# Tuning an antibody Fv against a translation elongation factor-like protein

How does an antibody grip a surface that is largely polar and partly charged? The site on this translation elongation factor-like protein pairs a strand and loop rich in histidine and other aromatic residues with a loop bearing lysine and arginine. A binder must replace the water around these groups with well-placed hydrogen bonds and charges, while covering what nonpolar surface there is.

Target sequence: MAPDQPIGKITHFYSHLGVGIIALTTSLKVGDSIHVKGHTTDFTQEVKSLQLNHQDVNAGKKGDEIGVKLDQKVRHGDTVSLVTA

Starting Fv: VH: EVQLVQSGAEVKKPGSSVKVSCKASGYTFSKFDYSWVRQAPGQGLEWMGVIRLITDTINYAQKFQGRVTITADESTSTAYMELSSLRSEDTAVYYCARASPRNDVTLDYWGQGTLVTVSS VL: NFMLTQPHSVSESPGKTVTISCTRSSGNIKSQFVQWYQQRPGSAPTTVIYEDDLRPSGVPDRFSGSIDSSSNSASLTISGLKTEDEADYYCQSTDDSGIYFVFGGGTKLTVL

A model of the two together, with the target as the first chain:
Amino acid sequence: MAPDQPIGKITHFYSHLGVGIIALTTSLKVGDSIHVKGHTTDFTQEVKSLQLNHQDVNAGKKGDEIGVKLDQKVRHGDTVSLVTA
Amino acid sequence: EVQLVQSGAEVKKPGSSVKVSCKASGYTFSKFDYSWVRQAPGQGLEWMGVIRLITDTINYAQKFQGRVTITADESTSTAYMELSSLRSEDTAVYYCARASPRNDVTLDYWGQGTLVTVSS
Amino acid sequence: NFMLTQPHSVSESPGKTVTISCTRSSGNIKSQFVQWYQQRPGSAPTTVIYEDDLRPSGVPDRFSGSIDSSSNSASLTISGLKTEDEADYYCQSTDDSGIYFVFGGGTKLTVL
């Protein structure tokens, strides 16, 4: 079992949309599995959609602030990792 | 420094309308959401609605739907709340409050409040 | 629609600890974040806890927030009470859509 690889941190959560903003430190694409973890946050999910500048995209790259529809609430500073299992 | 400065106190007759202003300074106005919350004398806080400038949406509490209008003027960095068909039970302090830069459900800065008195 | 129910008043002596409850009448307290606001007489509210248990800059660490899923409630705990803590305290959350804000009824804290 390979360890999760960090891909960014949560910078904002839009509760009325269920969307978290990730400041990416590496690439992320639709279909990837992510693990979101912080003090009160711990869940995994598939990335079903990504938005950049309010537009749907299939991938994000290092340096993007990308919007991801999230299954649960998240907090600023929660760590996002790519799940390789 | 983040500030929200509201318009002055108003005395209104029943059946009239009031429009309260909330001028923001010290940050980029259009990057935030603005809620309006009122407090009747000796009572608790009551949420009235929100204008969400990033997503261009407005939501009103059911109790005020049809009587409240929330607007914003980005050129003056000012949010507005208008309440129509005023009644004596609308006598309250009306607050504007800004959502946190971290999420849209925390009200991190509040205006000083505007007393609206509706004489019966 | 749901309510957030707080005790009407609580009191405690300086230096002691007080806990103010905020119980959600239906649905799950954990589904949406809980905030706590302090309001001194004649003043606007200020945030003392956000996102269940985080403190804004400048709020002393004797203020803490917690969530209890089994009682479907949030709590604000103030330790080392000071007379300046005498105020009204409100919990706040949203409905499950995250769109509509809900405030608790408020609790008057008296420091004797």
């Amino acid at each position: 079992m390979a360890p999760d690889q960090p891909i960014g941190k949560i910078t904002h959560f839009y509760s009325h949309l269920g969307v978290g903003i990730i400041a990416l430190t590496t690439s992320l694409k639709v279909g990837d599995s992510i693990h979101v973890k912080g003090h009160t946050t711990d869940f995994t999910q598939e990335v079903k959609s990504l938005q950049l500048n309010h537009q749907d995209v299939n991938a994000g790259k290092k340096g993007d602030e990308i919007g991801v529809k999230l299954d649960q609430k998240v907090r600023h500073g929660d760590t996002v990792s790519l799940v390789t299992a | 420094e983040v500030q929200l400065v509201q318009s002055g106190a108003e005395v209104k007759k029943p059946g009239s309308s009031v429009k309260v202003s909330c001028k923001a300074s010290g940050y980029t106005f259009s990057k935030f959401d603005y809620s309006w919350v009122r407090q009747a004398p000796g009572q608790g806080l009551e949420w009235m609605g929100v204008i969400r400038l990033i997503t261009d949406t407005i939501n009103y509490a059911q109790k005020f739907q049809g009587r409240v209008t929330i607007t914003a003027d980005e050129s003056t960095s000012t949010a507005y709340m208008e309440l129509s068909s005023l009644r004596s039970e609308d006598t309250a302090v009306y607050y504007c409050a800004r959502a946190s830069p971290r999420n849209d459900v925390t009200l991190d800065y509040w205006g000083q409040g505007t007393l609206v008195t509706v004489s019966s | 629609n749901f309510m957030l129910t707080q005790p009407h008043s609580v009191s405690e002596s300086p230096g002691k600890t007080v806990t103010i409850s905020c119980t959600r009448s239906s649905g799950n307290i954990k589904s949406q974040f809980v905030q706590w606001y302090q309001q001194r007489p004649g003043s606007a509210p200020t945030t003392v806890i956000y996102e269940d248990d985080l403190r804004p800059s400048g709020v002393p660490d004797r203020f803490s927030g917690s969530i209890d899923s089994s009682s479907n409630s949030a709590s604000l705990t103030i330790s080392g009470l000071k007379t300046e803590d005498e105020a009204d305290y409100y919990c706040q959350s949203t409905d499950d859509s995250g769109i509509y804000f809900v405030f608790g009824g408020g609790t008057k804290l008296t420091v004797l």

HC and LC mark the antibody's heavy and light chains, and numbering runs sequentially along each chain, without an antibody numbering scheme. All structures here are modeled, so every effect on binding is a prediction rather than a measurement. Each design is compared with the parent sequence, the best one so far.

## HC Thr55 to Phe

Changing HC Thr55 to Phe in CDR-H2 gives a design that scores above the starting Fv. Threonine hydrogen bonds to target His16, whereas phenylalanine lies against target Tyr14, His16 and Leu17. Covering this aromatic and aliphatic patch probably outweighs the lost hydrogen bond. The mutation joins the parent sequence.

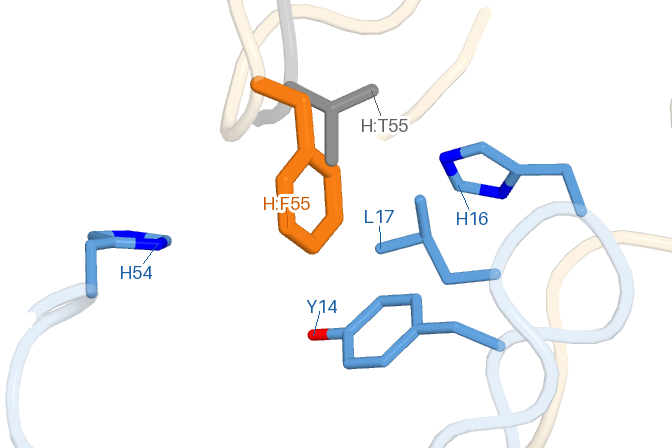
HC Thr55 to Phe, with the old side chain in gray, the new one in orange, and target Tyr14, His16, Leu17 and His54 in blue. The close-ups each come from a single predicted structure, whose polar contacts are dashed; a bond that most other predictions lack is treated as absent in the text.

## LC Asp52 to Phe

LC Asp52 to Phe, in CDR-L2, is inferior by the score and is dropped. A salt bridge to target Lys73 becomes simple packing against that lysine. Elsewhere, HC Ile54 gains contact with target His54, while LC Phe33 loses target Val74. The ring appears to be a poor substitute for a complementary charge.

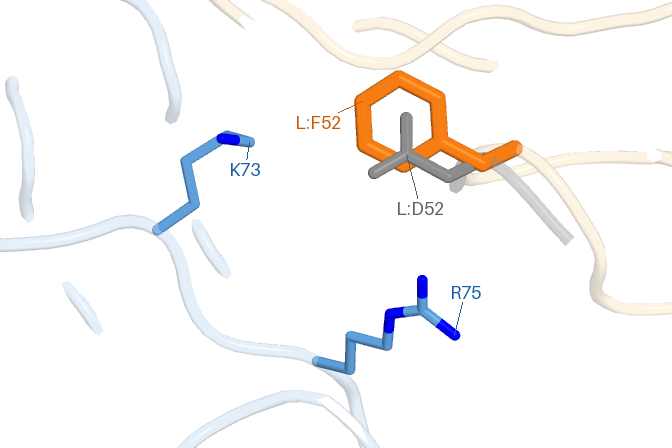
LC Asp52 to Phe beside target Lys73 and Arg75.

## HC Ile54 to Val and LC Gly98 to Asp

Together, HC Ile54 to Val (CDR-H2) and LC Gly98 to Asp (CDR-L3) score below the parent sequence, so neither is kept. Both original residues only graze the target. The valine now rests on target Tyr14, and the aspartate on Ser15 and His16. However, LC Phe33 loses its packing with target Val74 and Arg75, as does LC Ile99 with His16. Those losses may outweigh the gains, though the two mutations cannot be judged separately.

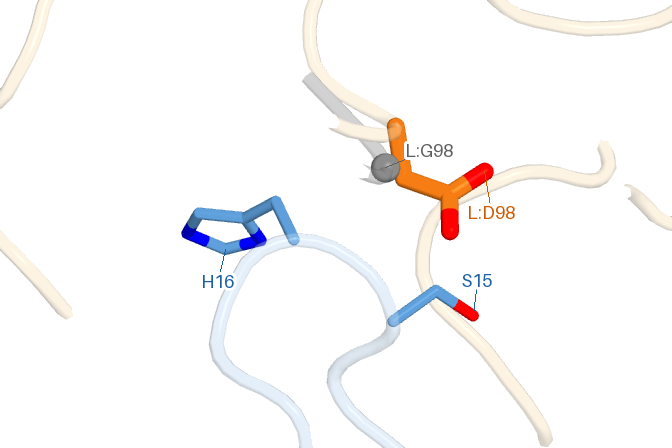
LC Gly98 to Asp near target Ser15 and His16.

## LC Ser31 to Asn and LC Leu54 to Arg

The design combining LC Ser31 to Asn (CDR-L1) with LC Leu54 to Arg (CDR-L2) is superior by the score, and both carry forward. LC residue 31 stays at the fringe of target Lys73. The arginine packs against target Arg75, as leucine does, and adds a hydrogen bond to the backbone of target His76. That bond may offset the cost of bringing positive charges together, but neither mutation is tested alone.

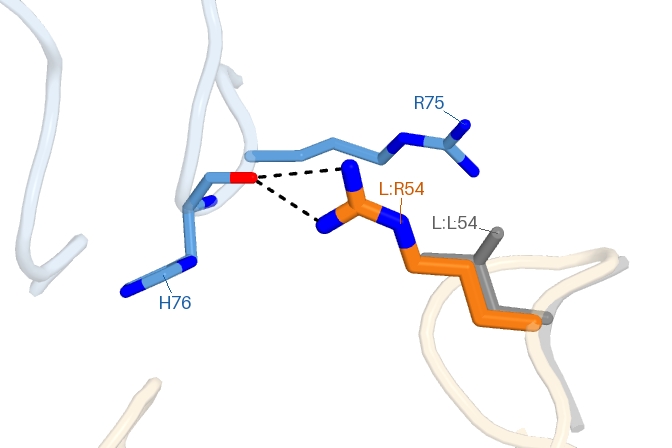
LC Leu54 to Arg with target Arg75 and His76.

## HC Arg52 to Tyr

HC Arg52 to Tyr, in CDR-H2, scores about level with the parent sequence, which keeps arginine. Both side chains lie against target His16, and LC Gly98 gains a backbone-to-backbone hydrogen bond with that histidine. A flat guanidinium group and an aromatic ring seem to serve similarly here.

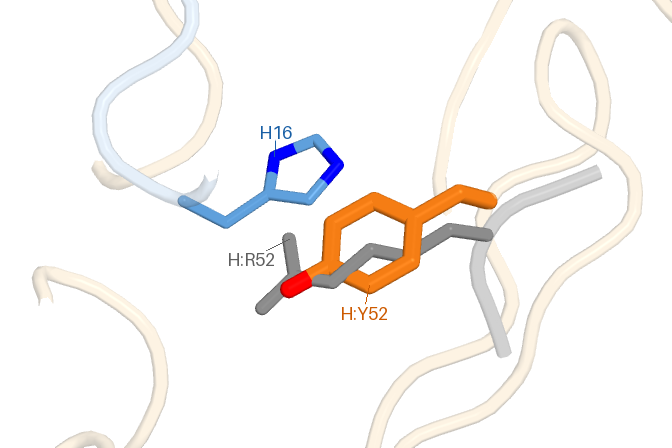
HC Arg52 to Tyr next to target His16.

## LC Ser97 to Ile

With LC Ser97 to Ile in CDR-L3, the design scores below the parent sequence and is set aside. Either residue merely brushes target Ser15 and His16, so the local contacts do not explain the result. LC Phe33 does lose contact with target Val74, which may signal an indirect effect.

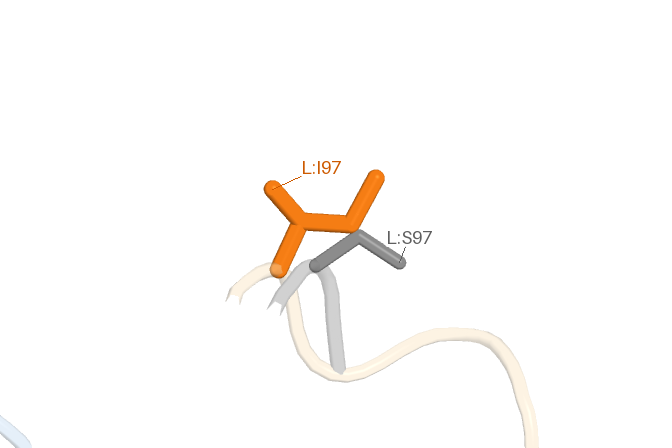
LC Ser97 to Ile, with no target residue near enough to be drawn.

## LC Asp53 to Tyr

LC Asp53 to Tyr, in CDR-L2, proves inferior by the score, and aspartate stays. Tyrosine trades a salt bridge with target Arg75 for packing against target His39, Thr40 and Arg75. LC Asp52 picks up a bridge to Arg75, LC Arg54 no longer holds its charge close to that residue, and HC Arg52 gains a hydrogen bond to target His16. These changes apparently fail to repay the loss of the original bridge and of LC Phe33's contact with target Val74.

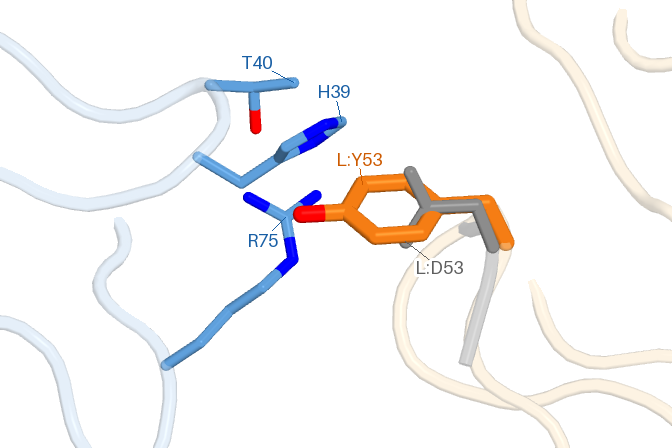
LC Asp53 to Tyr among target His39, Thr40 and Arg75.

## HC Arg52 to Thr

Mutating HC Arg52 to Thr yields a design that scores far below the parent sequence and is discarded. Arginine leans on target His16, but threonine makes no stable contact with the target. Since tyrosine is tolerated, this position probably needs reach and a broad face more than positive charge.

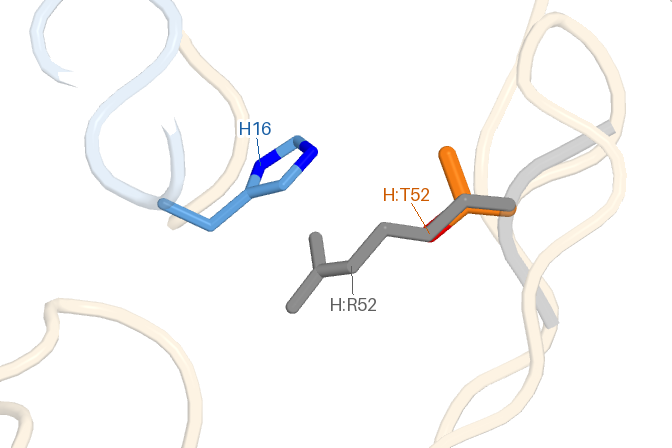
HC Arg52 to Thr, shown with target His16.

## HC Asp104 to Asn and LC Asp53 to Thr

The pair HC Asp104 to Asn (CDR-H3) and LC Asp53 to Thr is far inferior by the score, so both aspartates remain. HC Asp104 hydrogen bonds to the backbones and side chains of target Ser15 and His16. Asparagine loses the bonds to the Ser15 side chain and His16 backbone, along with packing against Ser15. Meanwhile, LC Thr53 offers target Arg75 a hydrogen bond in place of a salt bridge. Either lost carboxylate could be responsible, or both.

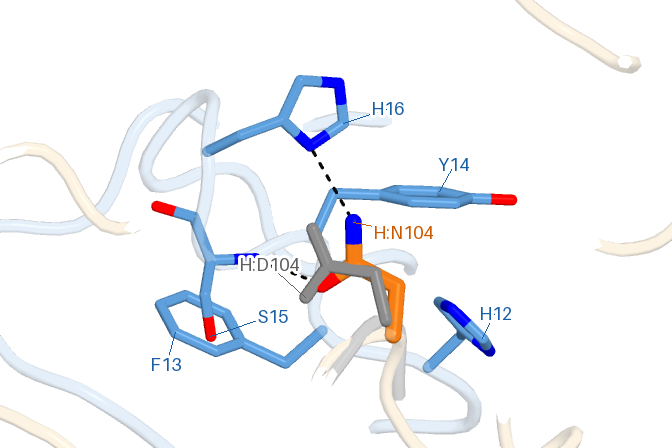
HC Asp104 to Asn along target His12, Phe13, Tyr14, Ser15 and His16.

## HC Pro101 to Glu

HC Pro101 to Glu, in CDR-H3, scores above the parent sequence and is adopted. Both residues make a backbone hydrogen bond to target His12, so the contacts leave the gain unexplained. Added negative charge near a basic site, or a less constrained loop, might contribute.

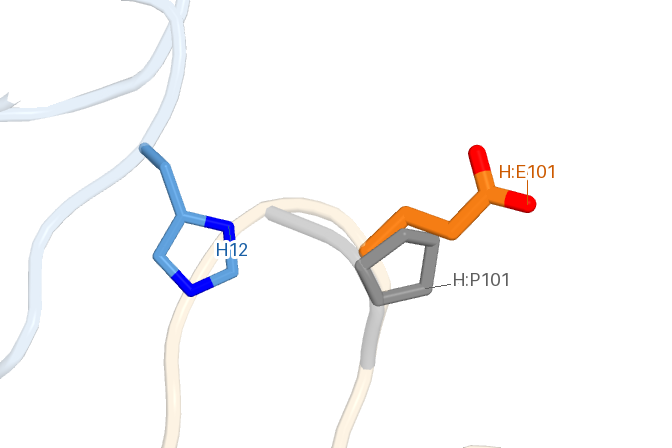
HC Pro101 to Glu beside target His12.

## HC Ile54 to Leu

The score is essentially unchanged by HC Ile54 to Leu, and isoleucine is retained. Both isomers only skim target Tyr14 and His54, which may be why moving the side-chain branch matters little.

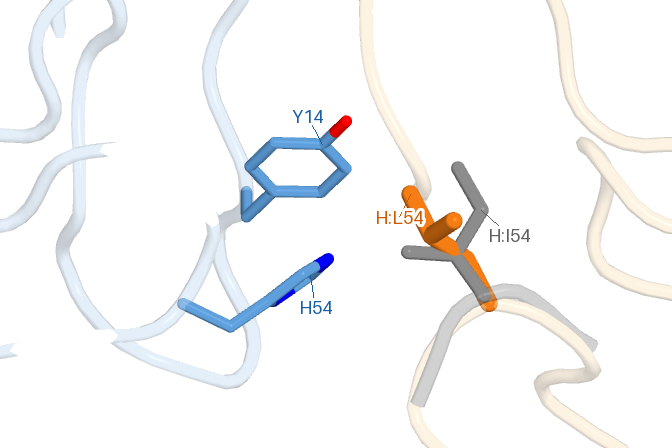
HC Ile54 to Leu near target Tyr14 and His54.

## HC Arg102 to Ser

HC Arg102 to Ser, in CDR-H3, scores on a par with the parent sequence, which stays as it is. Serine gives up packing against target His76 but preserves the main-chain hydrogen bond with target Phe13. This position seems to contribute chiefly through its backbone.

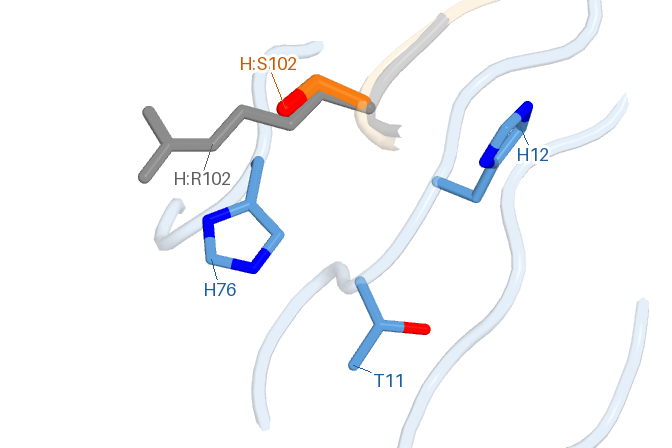
HC Arg102 to Ser with target Thr11, His12 and His76.

## HC Arg52 to Thr and LC Asn31 to Asp

Combining HC Arg52 to Thr with LC Asn31 to Asp makes a design that is far inferior by the score, and neither is kept. Threonine scarcely reaches target His16, where arginine packs. The aspartate, like asparagine, has only marginal contact with target Lys73 and forms no salt bridge. Given its earlier result alone, the threonine is the likely cause.

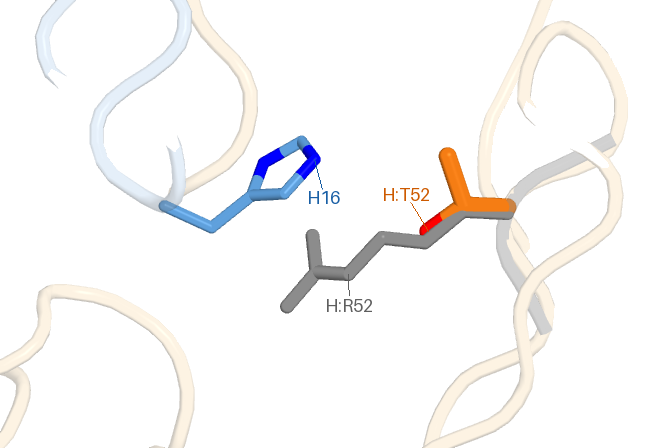
HC Arg52 to Thr in the paired design, with target His16.

## HC Val105 to Gln

HC Val105 to Gln, in CDR-H3, scores far below the parent sequence and is rejected. Valine hardly meets target Ser15, whereas glutamine packs against it and hydrogen bonds to it. HC Asn103 also gains packing with target Phe13, and LC Gly98 a backbone hydrogen bond to Ser15. These added contacts do not account for the drop. Perhaps valine supports the loop's shape, or burying an amide costs more than its bonds return.

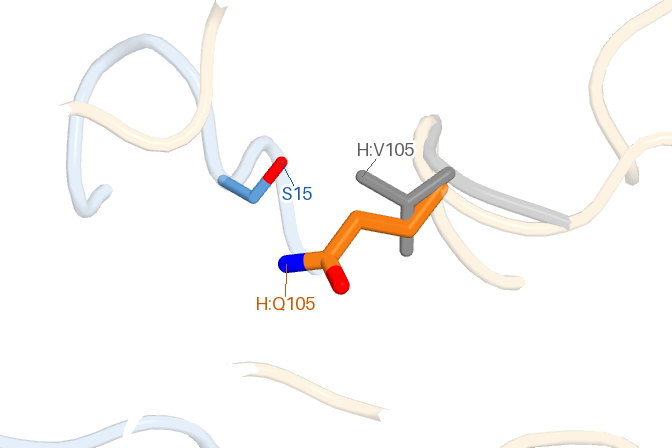
HC Val105 to Gln next to target Ser15.

## HC Asn103 to Asp and LC Phe33 to Ile

A design carrying HC Asn103 to Asp (CDR-H3) and LC Phe33 to Ile (CDR-L1) is inferior by the score and is not adopted. HC residue 103 remains peripheral to target His12 and Phe13. LC Phe33 spans target Lys73, Val74 and Arg75, while isoleucine reaches only Lys73. Reduced coverage is a plausible cause, although the aspartate may also contribute.

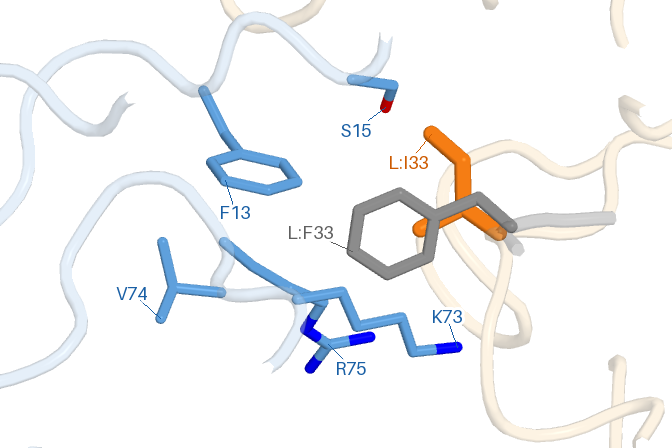
LC Phe33 to Ile with target Phe13, Ser15, Lys73, Val74 and Arg75.

## The resulting Fv

The best design carries HC Thr55 to Phe, HC Pro101 to Glu, LC Ser31 to Asn and LC Leu54 to Arg. It scores far above the starting Fv, and its interface is predicted with confidence.

Final Fv: VH: EVQLVQSGAEVKKPGSSVKVSCKASGYTFSKFDYSWVRQAPGQGLEWMGVIRLIFDTINYAQKFQGRVTITADESTSTAYMELSSLRSEDTAVYYCARASERNDVTLDYWGQGTLVTVSS VL: NFMLTQPHSVSESPGKTVTISCTRSSGNIKNQFVQWYQQRPGSAPTTVIYEDDRRPSGVPDRFSGSIDSSSNSASLTISGLKTEDEADYYCQSTDDSGIYFVFGGGTKLTVL

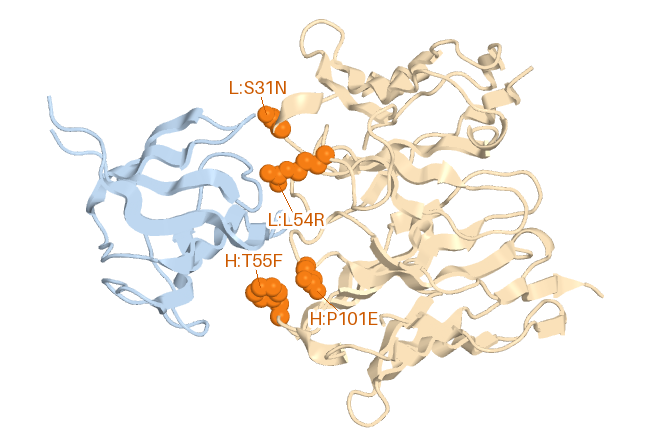
The whole final complex, with the target in pale blue, the Fv in pale orange, and side chains that differ from the start as orange spheres.

## What this target wants from a binder

Along target His12 to Leu17, the predictions favor hydrogen bonds flanked by broad side chains. HC residues 101, 102 and 104 make backbone bonds to the strand, with glutamate preferred to proline at 101, and the HC Asp104 carboxylate engages target Ser15 and His16. HC position 55 favors an aromatic ring, and HC position 52 a long, flat-ended residue such as arginine or tyrosine.

At target Lys73 to His76, they favor aspartates at LC positions 52 and 53, with LC Phe33 lying across the loop. LC Arg54, which reaches the target backbone, is favored in combination with LC Asn31.

The predictions argue against trading salt bridges for rings, shortening HC residue 52 to threonine, placing glutamine at HC position 105, or disturbing the packing of LC Phe33. Extra contacts alone are no assurance of stronger predicted binding.